# Antibody substitutions against a Verrucomicrobiota pathogenicity locus protein

A tyrosine on a helix is the landmark of this site on the target, the pathogenicity locus protein from Verrucomicrobiota. Its neighbours include a leucine, a methionine and several charged residues. The binder is an antibody Fv, made of heavy and light variable domains.

Target sequence: MERKKKKVDYEALNSRLMQIPKMDIASARDLLDIGIRDVFELEGRSPESLFEKIKKTNPRTDPKRIWSIRMAVYFAENKNNLDPTKLHPWAWKETSHA

Starting design: VH: QVQLQESGPGLVKPSETLSLTCTVSGFSVSDHPLHWVRQAPGKGLEWLGVILRFGIKHYNTPFTSRLTISVDTSKNQFSLKLSSVTAADTAVYYCARTDEDGDYHWGQGTLVTVSS VL: EIVLTQSPDFQSVTPKEKVTITCRASQSIEDRLHWYQQKPDQSPKLLIKHASELISGIPSRFSGSGSGTDFTLTINSLEAEDAATYYCQQSYLFPFTFGQGTKLEIK

The two are predicted to dock like this:
């Protein structure tokens, strides 16, 4: 149990998901846990749907991680025309994707 | 056995570029997170940045315009370049690696003095 | 950036006494808080990882506790060799950060 938890954090740190600016290691780990291994796999995904899967896997997930997930999806979908002001999790605090 | 050793000039002139190399053994520089940390005399530890697998880099905010971290896979080394140095950059510089258990493996540190 | 604030900055302690050092994070870092000991002219030495996991070879008088934002390092019976500066460090989010340090001296 303890060794798996440490190995998962290490895998996130070594993952391609760490190319996302201001991506916390916990959010990268959460994406790996639900099968997202690279940035391109976020294209076309609903951040809310991804976060629901993450919460099912980790019930103790910090609610603020949705901010990082929204930012990650934005980054993946807009690589050719990124707005630097949207490359922070706090920029996604109030965004709804209903 | 994992080992890291810093090397480079001990004295650098103001406005020039500080350049350090970390020579490693017991692992490949391309497979692990590799960090630089420094400590000014009498001061605390300051994290400078990291180079991750796939060449992904993260730098501490004050250093984003001056710092470059790179790897040389053929020599099993990684390096630090800090441009436009001042006396405030005088410090002991450490290289370090994150292992699979989350522990850091530190080098011994090397003092760099910025002085005219 | 996540700021780690240690308390106290300095403490002079009688041998055999219990010492408590705190580290407060500016936001939750879960259990990604690590404690280092540094003696003069030496590299930092990891004592405790993930808030409470004692590193192999570190004396059992050292212990750590906490999660979220509030963390504590405890030395239950201080020995002369424990005179050092202690740092907390977070590995939750880049940039990684250290606390400002707590210097322990022996009376």
């Amino acid at each position: 149990m303890e060794r798996k938890k440490k190995k998962v954090d290490y895998e996130a740190l070594n993952s391609r998901l760490m190319q996302i600016p201001k991506m916390d290691i916990a959010s990268a780990r959460d994406l790996l846990d639900i099968g997202i291994r690279d940035v391109f796999e976020l294209e076309g995904r609903s951040p809310e749907s991804l976060f629901e899967k993450i919460k099912k896997t980790n019930p103790r997930t910090d609610p603020k991680r949705i901010w990082s997930i929204r930012m990650a999806v934005y980054f993946a979908e807009n690589k050719n025309n990124l707005d630097p002001t949207k490359l922070h999790p706090w920029a996604w605090k109030e965004t709804s994707h209903a | 056995q994992v080992q890291l050793q810093e090397s480079g000039p001990g004295l650098v002139k103001p406005s020039e570029t500080l350049s350090l190399t970390c020579t490693v053994s017991g692992f490949s520089v391309s497979d692990h997170p590799l960090h630089w940390v420094r400590q000014a005399p009498g001061k605390g530890l300051e994290w400078l940045g990291v180079i991750l697998r796939f060449g992904i880099k993260h730098y501490n905010t004050p250093f984003t315009s001056r710092l470059t971290i790179s790897v040389d896979t053929s020599k099993n080394q990684f390096s630090l370049k800090l441009s436009s140095v001042t006396a405030a950059d005088t410090a002991v510089y450490y290289c370090a690696r994150t292992d699979e258990d989350g522990d850091y493996h530190w080098g011994q540190g090397t003092l760099v003095t910025v002085s005219s | 950036e996540i700021v780690l604030t240690q308390s106290p900055d300095f403490q002079s302690v009688t041998p055999k006494e219990k010492v408590t050092i705190t580290c407060r994070a500016s936001q939750s870092i879960e259990d990604r808080l690590h404690w280092y000991q540094q003696k003069p002219d030496q590299s930092p030495k990891l004592l405790i990882k993930h808030a409470s996991e004692l590193i192999s070879g570190i004396p059992s008088r050292f212990s750590g506790s906490g999660s979220g934002t509030d963390f504590t390092l405890t030395i239950n019976s201080l020995e002369a060799e424990d005179a050092a500066t202690y740092y907390c460090q977070q590995s939750y989010l880049f940039p990684f950060t250290f606390g400002q340090g707590t210097k322990l001296e022996i009376k």

Every structure and every shift in binding described here comes from computation, not experiment. Residues are numbered sequentially along each chain, not by an antibody scheme, and binder residues are marked heavy or light.

At the start, the heavy chain covers that tyrosine, target Y10, and much of the stretch from L13 to Q19. The light chain's CDR-L3 loop lies along target D24 to A26. Each design is compared with its parent, the best design so far.

## Light L93→K

Problem: What happens when light L93, in CDR-L3, becomes lysine?

Solution: The design ranks far worse, so the parent stays. The leucine rests against target D24, whereas the lysine variant cannot be placed reliably on the target. A nearby aspartate is apparently not reason enough to add a positive charge.

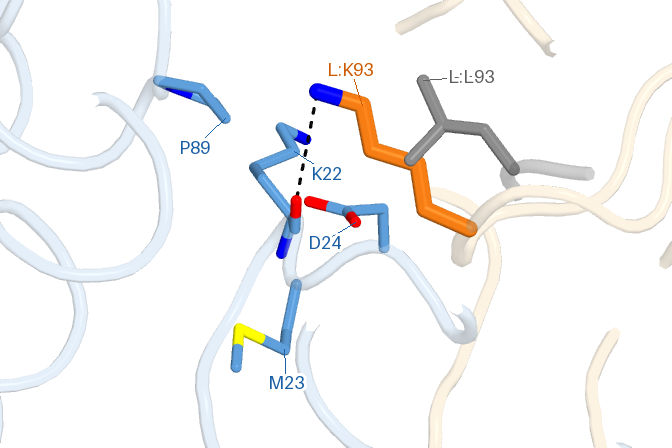
Light L93→K near target K22, M23, D24 and P89, with the old side chain gray, the new one orange and target residues blue. Each close-up shows one of several predicted models, with close polar atoms joined by dashes; a bond that most other predictions lack is treated as absent in the text.

## Heavy H32→Y and F54→E

Problem: How does heavy H32→Y in CDR-H1 fare together with heavy F54→E in CDR-H2?

Solution: Predicted affinity decreases sharply, and both are dropped. In the parent, heavy H32 hydrogen-bonds to target Y10, and heavy F54 lies against target S15 and R16. The variant yields no trustworthy complex, and either substitution could be responsible.

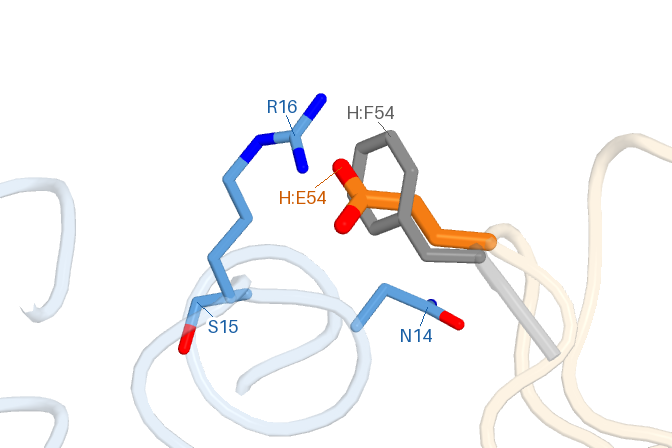
Heavy F54→E beside target N14, S15 and R16.

## Light L93→I

Problem: Does it matter if light L93 becomes its isomer, isoleucine?

Solution: This design is predicted to bind better and becomes the parent. Leucine touches only target D24, while isoleucine also reaches K22 and M23. Both are equally large and nonpolar, but isoleucine branches closer to the backbone, a shape that seems to fit this target loop more closely.

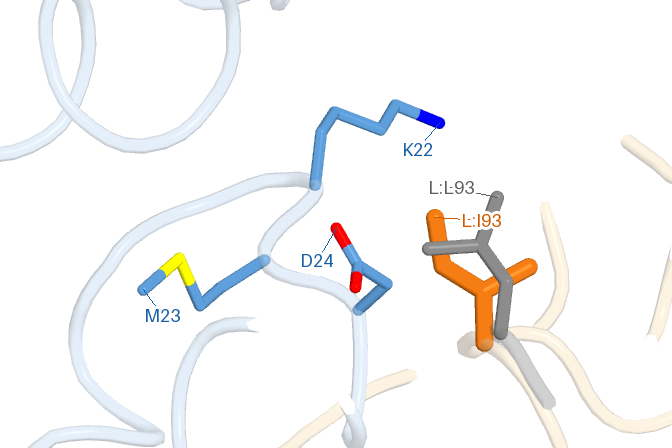
Light L93→I beside target K22, M23 and D24.

## Heavy E100→D

Problem: What does shortening heavy E100, in CDR-H3, to aspartate do?

Solution: By the model, the design is far less likely to bind, and it is set aside. The glutamate leans on target Y10; with aspartate, the binding arrangement is uncertain. Since the charge is unchanged, the extra methylene may be needed to reach the tyrosine.

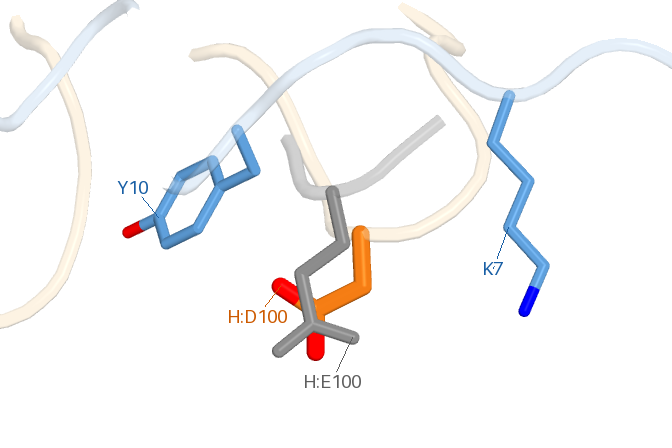
Heavy E100→D with target K7 and Y10.

## Heavy F54→L and light Y92→L

Problem: What if two aromatic residues, heavy F54 in CDR-H2 and light Y92 in CDR-L3, both become leucine?

Solution: The pair is predicted to be very harmful and is not kept. Heavy F54 normally covers target S15 and R16, while light Y92 contacts target D24 and shares a backbone-to-backbone hydrogen bond with I25. No dependable pose remains. Leucine may be a poor stand-in for a flat ring at either position or both.

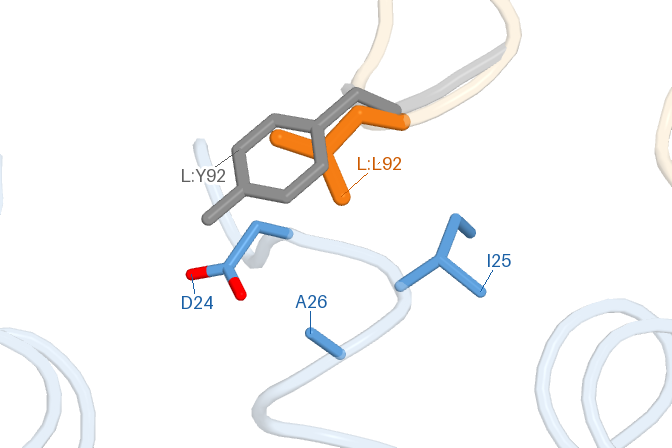
Light Y92→L, laid onto the parent's pose, with target D24, I25 and A26.

## Light R32→K

Problem: How does lysine compare with light R32 in CDR-L1?

Solution: It ranks worse, so arginine stays. Both residues form a salt bridge with target D9, and the contacts do not explain the difference. Arginine's broader charged group may simply offer better geometry to the carboxylate.

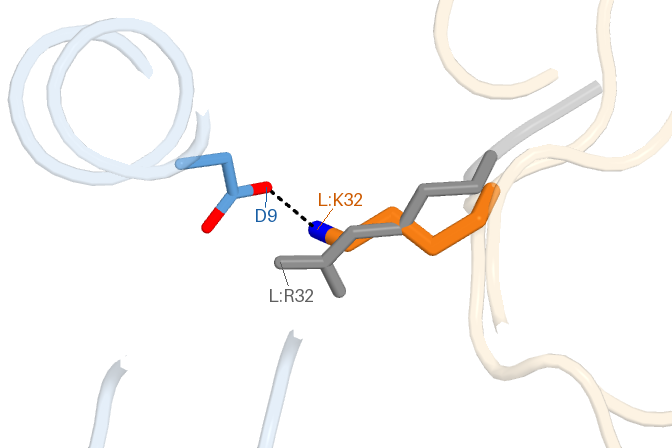
Light R32→K next to target D9.

## Heavy I56→D and D99→Y

Problem: What follows from combining heavy I56→D in CDR-H2 with heavy D99→Y in CDR-H3?

Solution: The design is predicted to bind far worse, and the parent stands. Heavy I56 nestles against target R16, M18 and Q19, while heavy D99 only grazes target Y10. The variant's placement is unreliable. Burying a charge beside methionine could be costly, but the bulky new tyrosine could also be at fault.

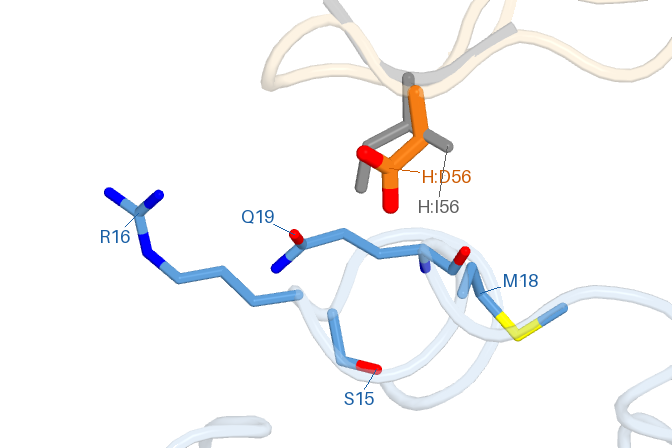
Heavy I56→D, overlaid on the parent's pose, with target S15, R16, M18 and Q19.

## Heavy D99→I

Problem: What if heavy D99 changes alone, this time to isoleucine?

Solution: Predicted affinity decreases steeply, so aspartate is retained. The variant has no convincing docked position, which the aspartate's faint contact with target Y10 hardly explains. Heavy D99 perhaps helps hold CDR-H3 in shape.

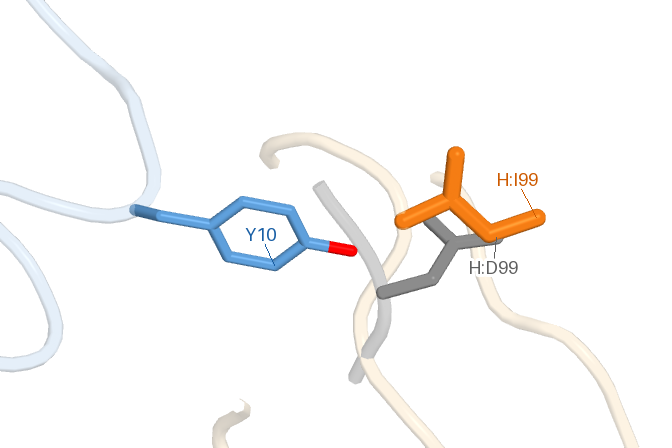
Heavy D99→I near target Y10.

## Light I93→A

Problem: How does the design respond when light I93 is trimmed to alanine?

Solution: It is less likely to bind, by the model, and isoleucine remains. Alanine still meets target D24 but loses K22 and M23. This supports the inference that isoleucine's advantage comes from covering more of the loop.

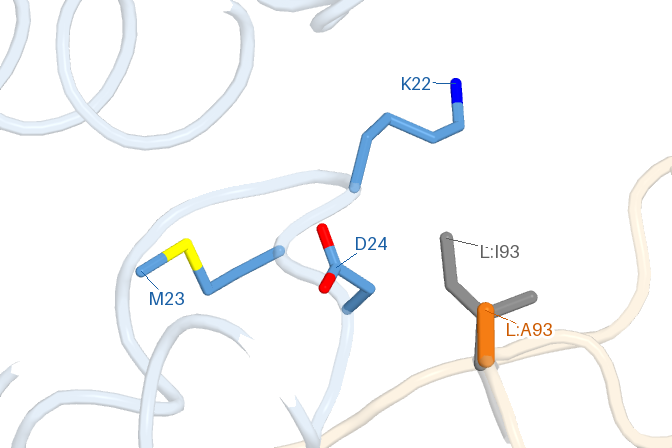
Light I93→A alongside target K22, M23 and D24.

## Heavy R53→Y

Problem: What is the effect of tyrosine in place of heavy R53 in CDR-H2?

Solution: The substitution is predicted to be strongly harmful and is discarded. Arginine lies along target N14, while the tyrosine variant gives no credible complex. A rigid ring may be unable to follow the surface as the flexible arginine does.

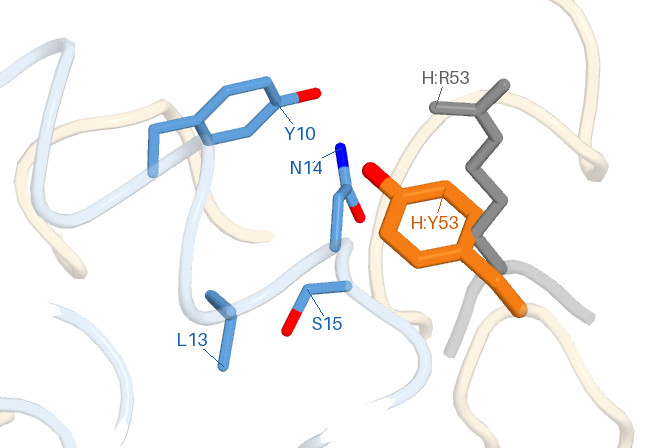
Heavy R53→Y, placed on the parent's pose, with target Y10, L13, N14 and S15.

## Heavy H32→V and E100→V

Problem: How do valines fare in place of both heavy H32 and heavy E100?

Solution: This design ranks far worse, and neither is kept. Both original residues engage target Y10, the histidine through a hydrogen bond. The variant's pose is unresolved. Valine is short and its side chain cannot hydrogen-bond, so either contact may be lost.

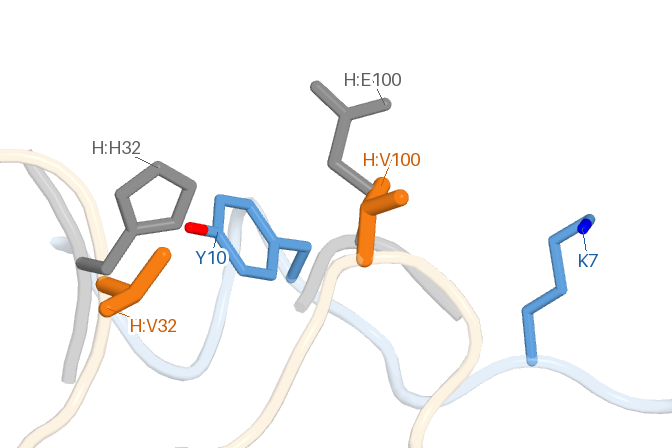
Heavy H32→V and E100→V with target K7 and Y10.

## Heavy D31→W and E100→D

Problem: What happens when heavy D31→W, in CDR-H1, accompanies heavy E100→D?

Solution: Binding is predicted to be far worse, leaving the parent in place. There, heavy D31 makes a backbone hydrogen bond to target Y10, which heavy E100 also touches. The variant cannot be positioned with confidence. Heavy E100→D already ranks far worse alone, so little can be learned about the tryptophan.

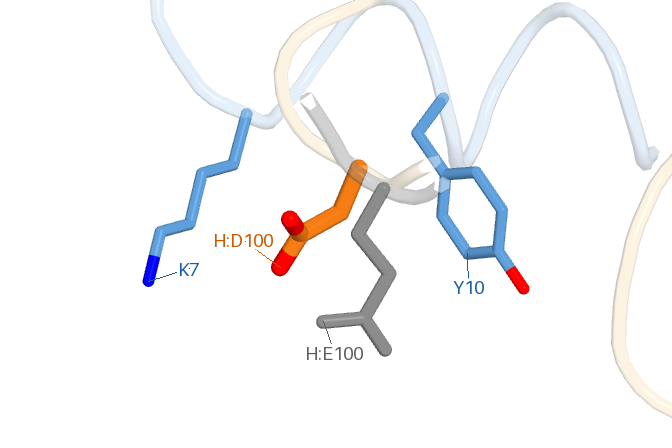
Heavy E100→D beside target K7 and Y10.

## Heavy L52→W

Problem: What comes of enlarging heavy L52, in CDR-H2, to tryptophan?

Solution: The model finds the design much less likely to bind, and leucine stays. Leucine makes a nonpolar contact with target M18; tryptophan leaves no reliable bound structure. The double ring is probably too large for the space.

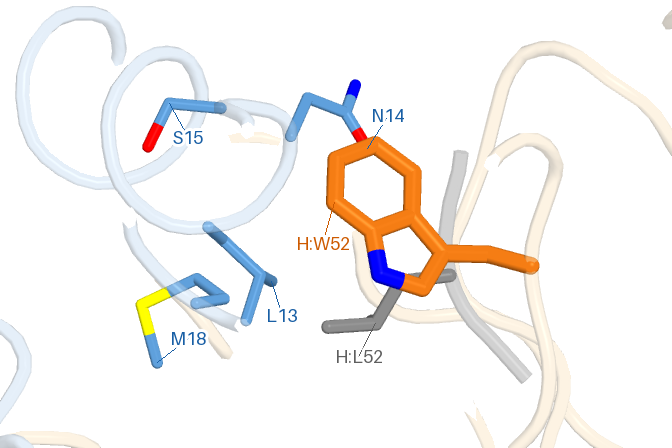
Heavy L52→W, superimposed on the parent's pose, with target L13, N14, S15 and M18.

## Light E30→Q and I93→N

Problem: How do two amides perform, light E30→Q in CDR-L1 and light I93→N in CDR-L3?

Solution: Together they rank far worse and are not carried forward. Light E30's salt bridge with target R65 disappears, and the glutamine merely brushes target N58. Light N93 trades isoleucine's contacts with target K22, M23 and D24 for hydrogen bonds to the backbone of I25 and A26.

Other contacts shift too. Heavy F54 loses target S15, heavy I56 loses target R16, and heavy H58 gives up its hydrogen bond to the target M18 backbone. Heavy H58 now touches target K22 and light R32 presses against target D9, but heavy R53 approaches the like-charged target R16. The gains apparently do not offset the losses, though neither substitution can be blamed alone.

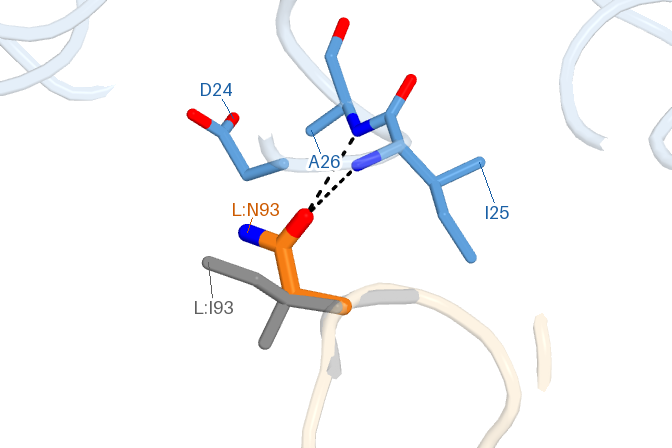
Light I93→N, with the parent laid onto the new pose, near target D24, I25 and A26.

## Heavy P33→R

Problem: What does arginine do in place of heavy P33 in CDR-H1?

Solution: Predicted affinity decreases greatly, so proline is kept. It tucks against target Y10, L13 and N14, whereas the arginine variant finds no well-defined fit. A long, charged side chain probably suits this compact, partly nonpolar spot poorly, and proline may also steady the loop.

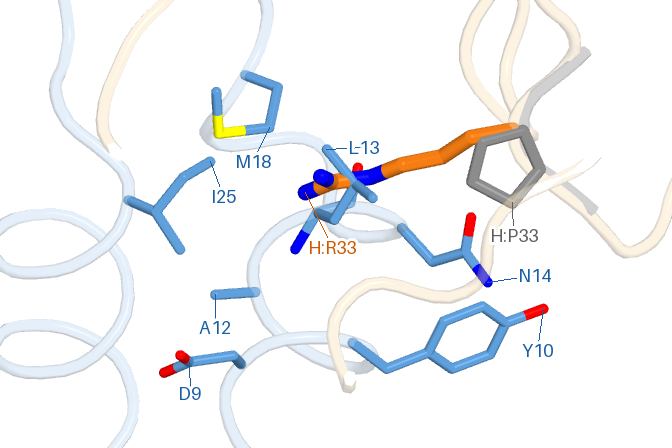
Heavy P33→R, laid onto the parent's pose, with target residues including Y10, L13, N14 and M18.

## Heavy Y104→I and light K49→Y

Problem: What results from heavy Y104→I in CDR-H3 together with light K49→Y in the framework?

Solution: The design is predicted to bind far better and becomes the parent. Heavy position 104 has no consistent target contact before or after. Light K49 has none either, but light Y49 rests on target V8 and hydrogen-bonds to the backbone of D9. Neighbouring light H50 also gains a hydrogen bond to target D9.

Tyrosine offers both a nonpolar ring and a hydroxyl, which plausibly suits a loop presenting valine beside available backbone. However, neither substitution is tested alone, so the credit belongs to the pair.

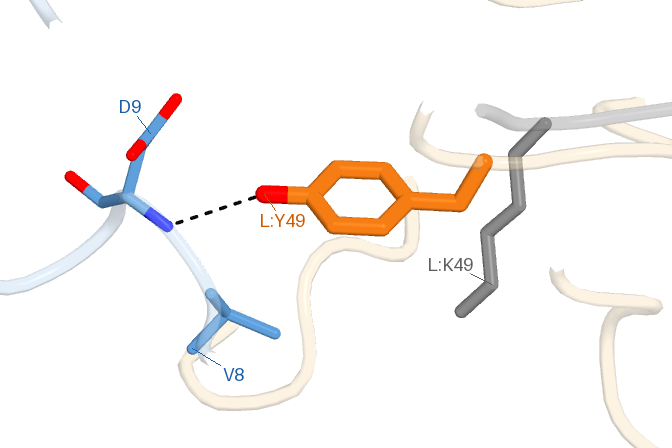
Light K49→Y beside target V8 and D9.

## The final design: light L93→I, light K49→Y and heavy Y104→I

The design carrying these three substitutions is the best of the series and ranks far better than the start.

Final sequence: VH: QVQLQESGPGLVKPSETLSLTCTVSGFSVSDHPLHWVRQAPGKGLEWLGVILRFGIKHYNTPFTSRLTISVDTSKNQFSLKLSSVTAADTAVYYCARTDEDGDIHWGQGTLVTVSS VL: EIVLTQSPDFQSVTPKEKVTITCRASQSIEDRLHWYQQKPDQSPKLLIYHASELISGIPSRFSGSGSGTDFTLTINSLEAEDAATYYCQQSYIFPFTFGQGTKLEIK

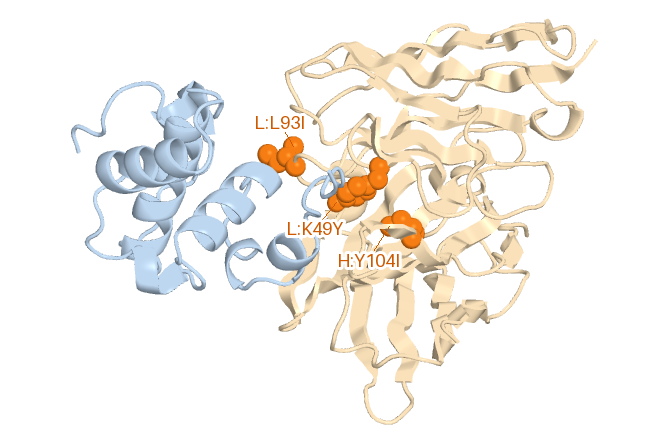
The whole final complex, with the target pale blue, the binder pale orange and side chains that differ from the start as orange spheres.

## What this target wants from a binder

The predictions favor a heavy chain that surrounds target Y10 with a hydrogen-bonding H32, a compact P33 and a full-length E100. Along target N14 to Q19, they favor flexible heavy R53 and nonpolar heavy L52, F54 and I56, with heavy H58 bonding to the backbone.

On the light chain, they favor isoleucine at 93 against target K22 to D24, and arginine over lysine at 32 for target D9. The best design also has light Y49 and H50 around target V8 and D9, together with heavy I104. It keeps acidic light E30 opposite target R65, and aromatic light Y92 and F94 in CDR-L3.

The predictions argue against large side chains at heavy 33 and 52, tyrosine at heavy 53, a shorter acid at heavy 100, and lysine or alanine at light 93. They also counsel keeping heavy D99, even though it scarcely meets the target.